The target was a centromere protein C-like protein.

Target sequence: MYSFSAFVTDCVSSSNSHLLFISDDTVSIYKHLNTPFFSAGKLILKPLKEKGFQYSHTDTLVYHISCGKLLLTLYDQCYRLTAGDYFFIPPGNVYNIRNLLNKECVVFFTQMKGSRSENS

Starting nanobody, numbered sequentially along the chain: QVQLVESGGGLVQPRGSLRLSCAASGFSVSLVDMSWYRQAPGKEREMVSTIYATGGITNYSDSVKGRFTISRDNAKNTVYLHMNSLKPEDTAVYYCNADILSSPPWGQGTQVTVSS

A model of the two together, with the target as the first chain:
């Protein structure tokens, strides 16, 4: 059981605070919550830029598009998605997201951390 | 620009020791969960060890507990895997990973070979 008393200061984050900020000419990534079991935050794709192919390793990544339109490439399939849409990336998958608009695309994420091969 | 460079692999005798290094740039290793993975020929990649950003908590796979130690040096922005009491079954390519949601697909890694 995850005890709140051990991590109370880590349970709440405002939009103006973050544990990690990574930014380059394509994307800005803010982790607002980070525990050994999950992380959550947002990424901002700059106009007409793409994140580049990523690998999910043992994690499940759930994304929610807050603003904009994007192209998701998962395996060999492409999906055009817009604000309000959700998608997730199963473990062991390569994917990419590309901003289709000449304005920022904002995507919230939840990363479920884990190695679900434990029972093998 | 984010980069991870693994090094320190090699050929070693059983019960020997090696230290792997993962040099990072573009982010601080102190703010990121950092992991080592390995893949032996014909096997799936598996997690070996993780050092979490929160409190420096560490986690190890059962197969390496007590033998391997993950650590980080914030001044050098580098993560290490100290491998002791090496066994032939530790033979694999070892990969470093940073949990920043922008990691590329697997890189080249560093080969560790434990020969009898």
């Amino acid at each position: 059981m995850y005890s709140f008393s051990a991590f109370v200061t880590d349970c709440v984050s405002s939009s103006n605070s973050h544990l990690l900020f990574i930014s380059d000419d394509t994307v800005s990534i803010y982790k607002h919550l980070n525990t050994p079991f999950f992380s959550a935050g947002k990424l901002i794709l700059k106009p007409l830029k793409e994140k580049g192919f990523q690998y999910s390793h043992t994690d499940t990544l759930v994304y929610h598009i807050s603003c904009g339109k994007l192209l998701l490439t998962l395996y060999d399939q492409c999906y055009r998605l817009t604000a309000g849409d959700y998608f997730f990336i199963p473990p062991g998958n390569v994917y990419n997201i590309r901003n289709l608009l000449n304005k920022e695309c904002v995507v919230f994420f939840t990363q479920m951390k884990g190695s679900r091969s434990e029972n093998s | 620009q984010v980069q991870l460079v693994e090094s320190g692999g090699g050929l070693v005798q059983p019960r020997g020791s090696l230290r792997l290094s993962c040099a990072a740039s573009g982010f601080s290793v102190s703010l990121v969960d950092m992991s080592w993975y390995r893949q032996a020929p014909g096997k799936e990649r598996e997690m070996v060890s993780t050092i979490y950003a929160t409190g420096g908590i560490t986690n190890y796979s059962d197969s390496v507990k007590g033998r391997f130690t993950i650590s980080r040096d914030n001044a050098k922005n580098t993560v290490y895997l100290h491998m002791n009491s090496l066994k032939p079954e530790d033979t694999a390519v070892y990969y470093c990973n940073a949990d920043i949601l922008s990691s590329p697909p697997w890189g080249q890694g560093t080969q560790v070979t434990v020969s009898s």

All structures and binding effects were computed rather than measured.

The first candidate, A53Y, looked like a far worse binder in the predictions than the starting nanobody. Ala53, in the binder's CDR2, had only grazed target Asn34, and with tyrosine there the complex could not be modelled reliably. The ring may have been too large for the space.

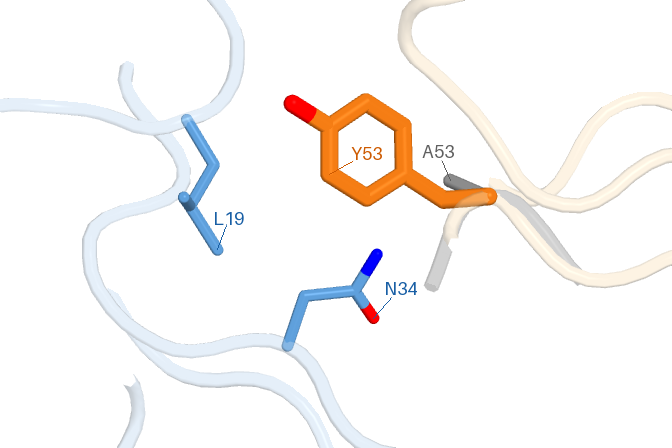
A53Y overlaid on the starting pose near target Leu19 and Asn34, with the old side chain gray, the new one orange and target residues blue. Dashes in these pictures mark polar contacts in a single prediction; the text follows the consensus of the predictions, so the two can differ.

With A53V/D99F/L101D included, the binder was expected to fall far short of the starting design, still the incumbent. In CDR3, Asp99 had formed salt bridges with target Lys31 and Lys113, while Leu101 had rested against target Ile29 and Phe109. No dependable pose emerged. Exchanging charged and hydrophobic character probably mismatched both sites, though no single mutation could be blamed.

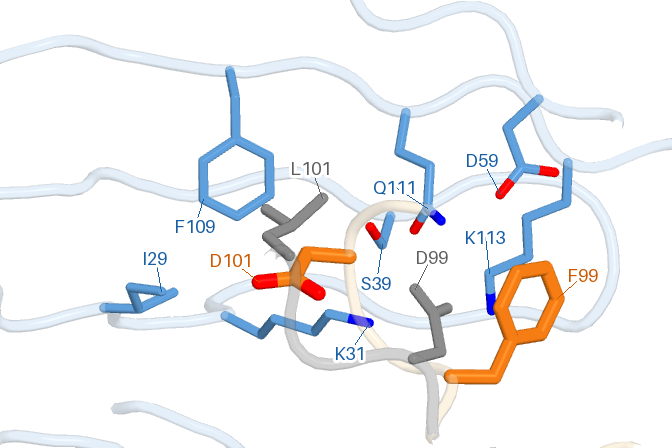
L101D and D99F overlaid on the earlier pose, with target Ile29, Lys31, Phe109 and Lys113.

L31I left predicted binding essentially where it was. In CDR1, Leu31 had packed against target Leu20, whereas isoleucine merely brushed target Phe21 and Asn34. Binder Val32 also lost target Leu20, while binder Met47 gained target Arg116. Leucine appeared dispensable, but the mutation was not kept.

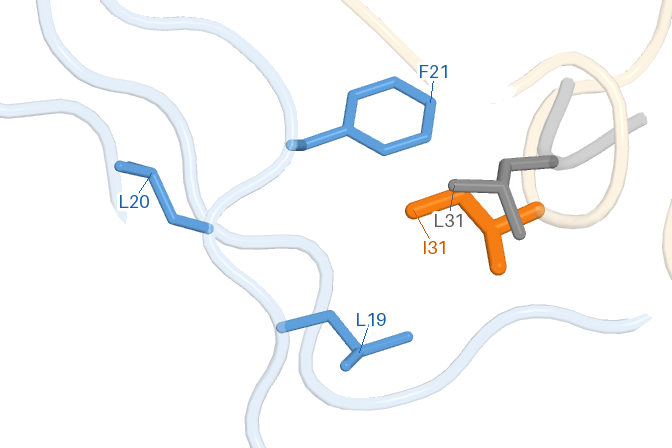
L31I beside target Leu19, Leu20 and Phe21.

Predicted binding improved after N97K/S102R/P105E, and this CDR3 candidate became the incumbent. Ser102 had made only glancing contacts. Arg102 formed a salt bridge with target Asp24, hydrogen-bonded to target Thr26 and the Lys51 backbone, and lay against target Val27 and Ile29, while its own backbone bonded to target Gln54. Arginine suits such a mixed surface because its long stem can cover hydrophobic groups while its charged tip reaches polar ones.

Lys97 packed against target His57, which Asn97 had scarcely reached, and Glu105 hydrogen-bonded to target Gln54 and His57, where proline had made no lasting contact. Binder Met47 also met target Arg116. Arg102 had the richest contacts, but the gain belonged to the three mutations together.

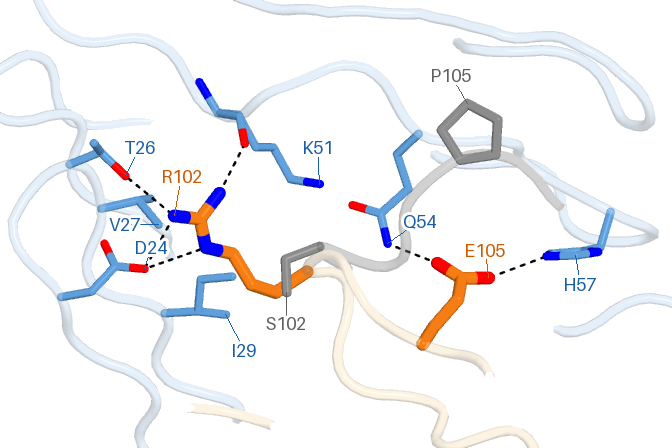
S102R and P105E with target Asp24, Thr26, Val27, Ile29, Gln54 and His57.

The T54L/K97L/S103T candidate was modelled as a worse binder than the new incumbent. In CDR2, Leu54 traded threonine's hydrogen bond to the target Asn34 backbone for packing against target Thr35 and Pro36. Leu97 lost target His57, Thr103 remained marginal, and binder Glu105 lost both hydrogen bonds. The added hydrophobic contact apparently did not repay these losses.

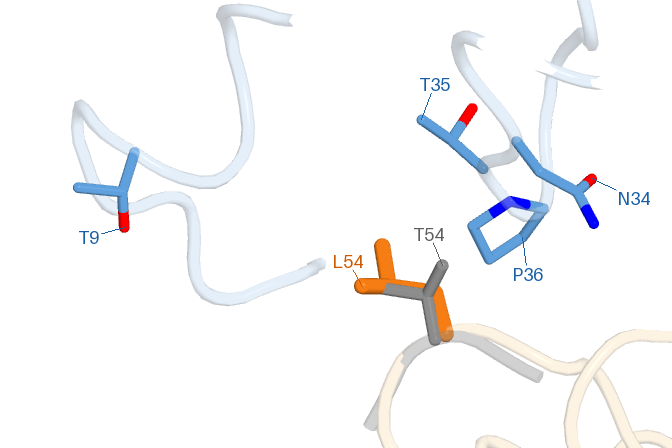
T54L with target Asn34, Thr35 and Pro36.

A binder carrying L31D/K97N/R102F was predicted to underperform the incumbent by a wide margin. Phe102 lay against target Ile29, Leu43 and Lys51, but its ring could not reproduce arginine's polar bonds to target Asp24 and Thr26. Asp31 gave up leucine's packing, which in the incumbent involved target Leu19, and Asn97 lost target His57. The whole binder also shifted, further obscuring each mutation's share.

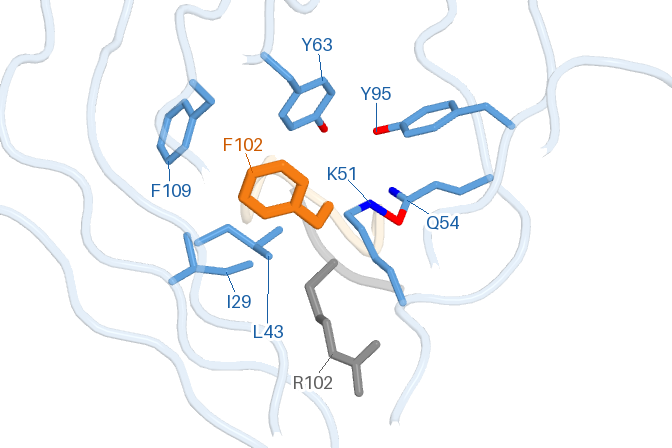
R102F among target Ile29, Leu43, Lys51 and Gln54.

On its own, D33L pushed predicted binding sharply downward. Asp33 in CDR1 had formed a salt bridge with target Lys113, and the leucine variant found no convincing placement. A hydrocarbon side chain cannot pair with lysine's charge, so the bridge was probably an important anchor.

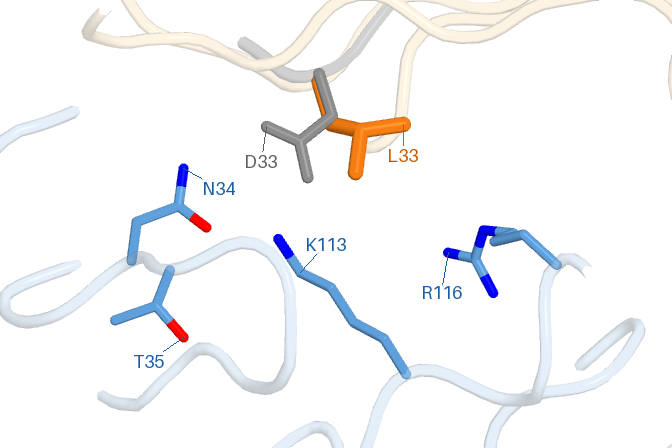
D33L overlaid on the incumbent's pose, with target Asn34, Thr35, Lys113 and Arg116.

Computed binding deteriorated greatly after T54F/D99E/E105P. All three original residues had made hydrogen bonds to the target: Thr54 to the Asn34 backbone, Asp99 to Lys31 and Gln111, and Glu105 to Gln54 and His57. Phenylalanine and proline removed polar groups, while glutamate moved a charge farther from the backbone. The resulting structure was too uncertain to show which change mattered most.

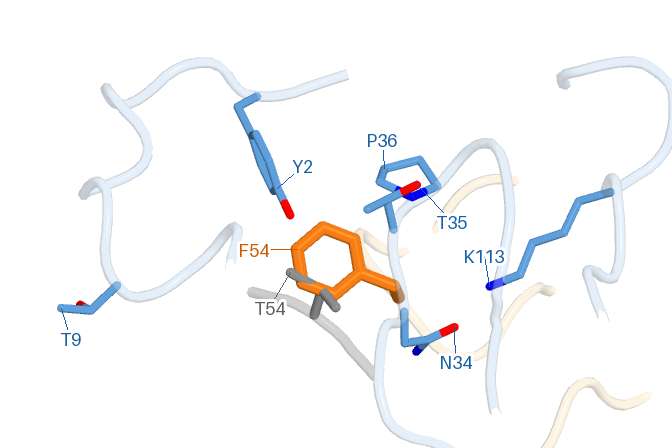
T54F near target Tyr2, Asn34, Thr35 and Pro36.

The D33N/K97N/R102N candidate looked much weaker than the incumbent in the predictions and had no reliable pose. Neutral asparagines replaced the residues that had paired with target Lys113 and Asp24 and packed against target His57. Removing both salt bridges was a plausible cause.

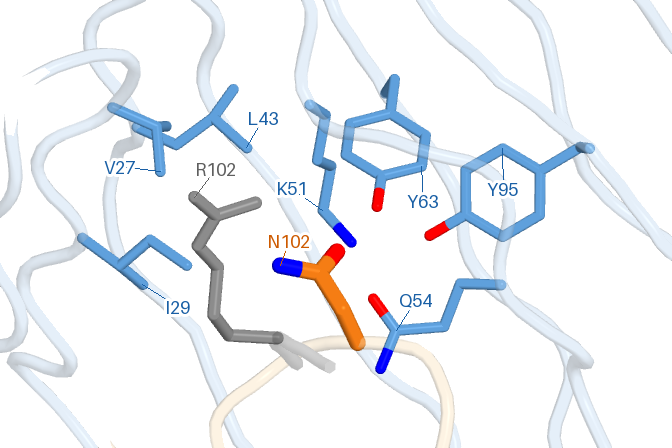
R102N overlaid on the incumbent's pose, with target Val27, Ile29, Lys51 and Gln54.

Even with D99N as its only mutation, the binder was expected to trail the incumbent badly. Asp99 had hydrogen-bonded to target Gln111 and, through its backbone, to target Lys31. It also sat near target Asp59, so neutralizing it might have relieved repulsion, yet no credible complex formed. Because asparagine is nearly the same size, the result suggested that negative charge near target Lys31 and Lys113 outweighed that repulsion.

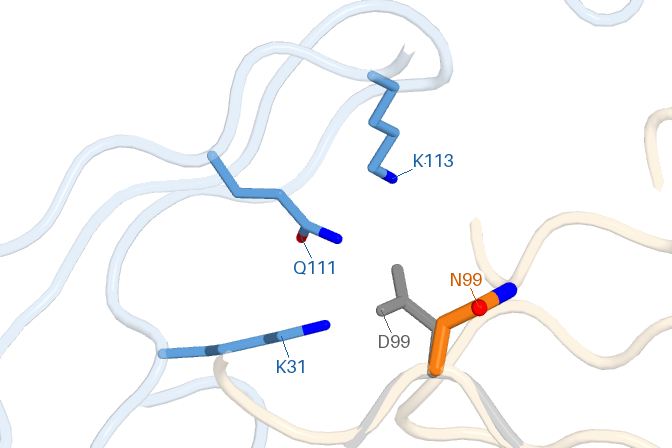
D99N overlaid on the incumbent's pose, with target Lys31, Gln111 and Lys113.

In effect, N59G moved predicted binding neither up nor down, and it was not carried forward. Asn59 in CDR2 had skimmed target Arg116, and glycine similarly skimmed target Ser117, Glu118 and Asn119. Binder Tyr52, Tyr60 and Ser103 gained contacts with target Arg116, Ser117 and Gln54, respectively, but these brought no evident benefit.

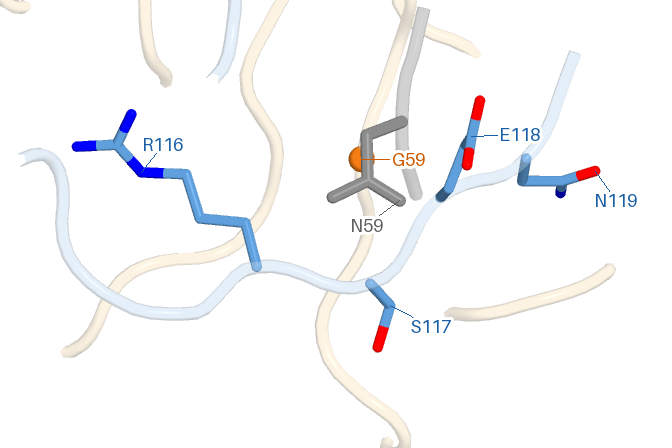
N59G beside target Arg116, Ser117, Glu118 and Asn119.

Modelled binding fell steeply after D33L/K97D/R102G. Leu33 lost the salt bridge to target Lys113, and Gly102 had no side chain to replace arginine's network. The binder moved, losing the hydrogen bonds of its Thr54 and Glu105. A new salt bridge between binder Asp97 and target Arg116 was evidently too little to compensate.

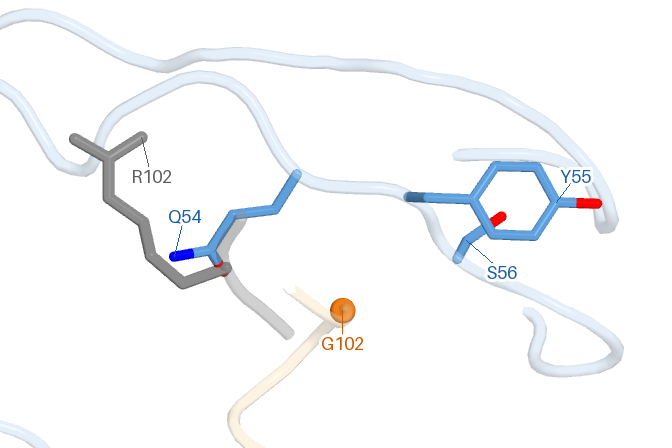
R102G near target Gln54, Tyr55 and Ser56, with the incumbent overlaid on the candidate's pose.

The N59P/D99N/S103D candidate appeared, by prediction, a far poorer binder than the incumbent. Binder Asn59 and Ser103 had been only lightly engaged, whereas Asp99 had bonded to target Lys31 and Gln111. The new contacts could not be established. D99N had caused a large loss alone and may have sufficed here, leaving the other mutations' effects unknown.

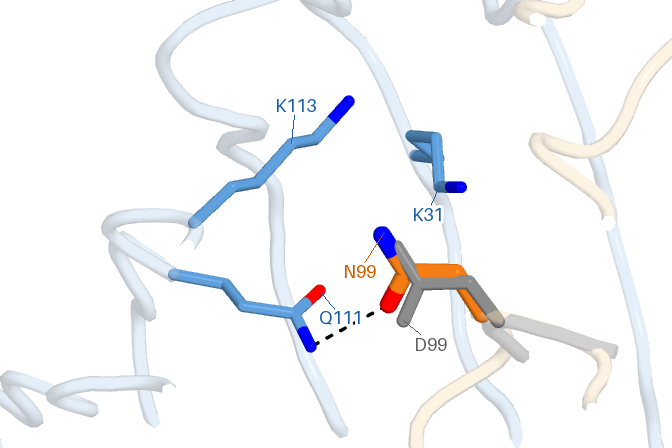
D99N with target Lys31, Gln111 and Lys113.

With Y52V included, the binder was predicted to underperform the incumbent. At this CDR2 position, both tyrosine and valine packed against target Pro36, and binder Asn59 even gained packing against target Arg116. The contacts did not explain the loss, although a broad aromatic ring may cover proline better than valine can.

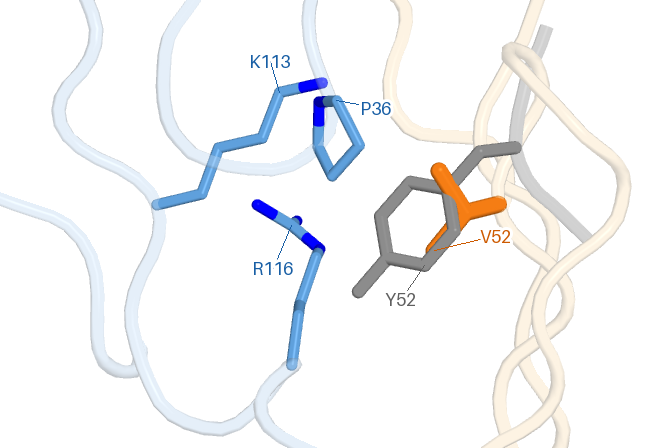
Y52V with target Pro36, Lys113 and Arg116.

Taken together, K97Q/I100W/R102Y drove predicted binding downward. Gln97 lost target His57, and Tyr102 kept only a slight touch on target Gln54. Trp100, despite its size, made only loose contacts, as Ile100 had. The binder repositioned, and its Glu105 lost both hydrogen bonds. Aromatic bulk seemed a poor substitute for well-placed polar groups.

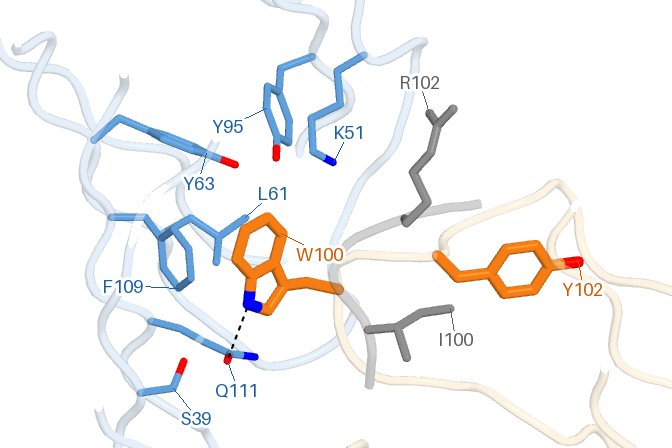
R102Y and I100W among target Lys51, Leu61, Tyr63, Phe109 and Gln111.

Predicted binding deteriorated severely after L101H. Leu101 had packed against target Phe109 while its backbone hydrogen-bonded to target Lys51, and the histidine variant could not be placed with confidence. A rigid, polar ring probably fitted this hydrophobic site poorly, consistent with the loss seen in the candidate containing L101D.

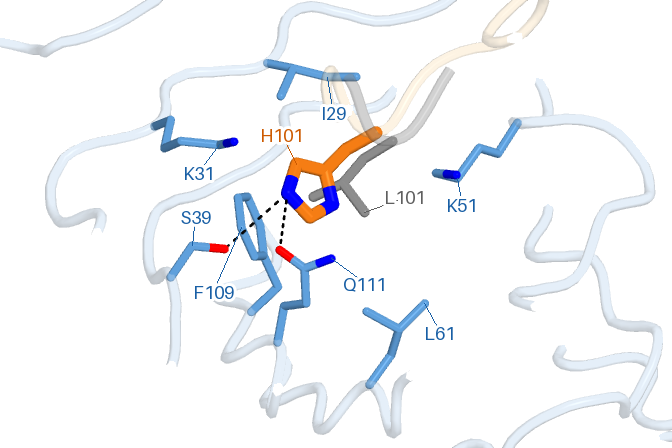
L101H overlaid on the incumbent's pose, with target Ile29, Lys31, Lys51 and Phe109.

The L31G candidate looked like a better binder than the incumbent in the predictions and replaced it. Leucine's packing against target Leu19 gave way to a hydrogen bond between the Gly31 backbone and target Asn34. Binder Phe27 gained packing against target Leu20, as did binder Arg102 against target Ile22. Glycine's small size and flexibility may have let CDR1 settle in a way that neither isoleucine nor aspartate allowed.

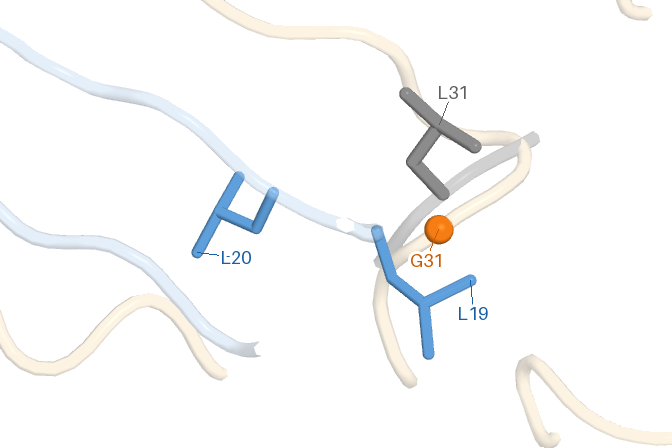
L31G beside target Leu19 and Leu20.

The best design overall carried L31G/N97K/S102R/P105E. It was predicted to bind far better than the starting nanobody, with moderate confidence in the modelled interface.

Final sequence: QVQLVESGGGLVQPRGSLRLSCAASGFSVSGVDMSWYRQAPGKEREMVSTIYATGGITNYSDSVKGRFTISRDNAKNTVYLHMNSLKPEDTAVYYCKADILRSPEWGQGTQVTVSS

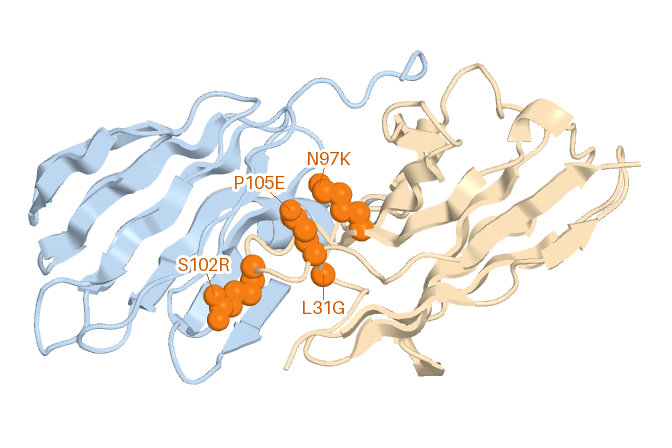
The final complex, with the target pale blue, the binder pale orange and side chains that differ from the start as orange spheres.

Against this target, the predictions favored a CDR3 that combined charge with hydrophobic packing. Single mutations supported Asp99 near target Lys31 and Gln111, and Leu101 against target Phe109. Lys97, Arg102 and Glu105 were favored as a group, with arginine reaching across target Val27 and Ile29 to Asp24, and the other two engaging target His57.

In the other loops, the predictions favored acidic Asp33 facing target Lys113 and Arg116, aromatic Tyr52 against target Pro36, and glycine at binder position 31, bonded through its backbone to target Asn34. The binder's hydrophobic Phe27, Val32 and Ile100 covered the patch formed by target Leu20 and Ile22, though their individual contributions were not isolated. The predictions disfavored neutralizing binder Asp33 or Asp99, making position 101 polar, or placing a large ring at position 53, and every combination that removed Arg102 also fared worse.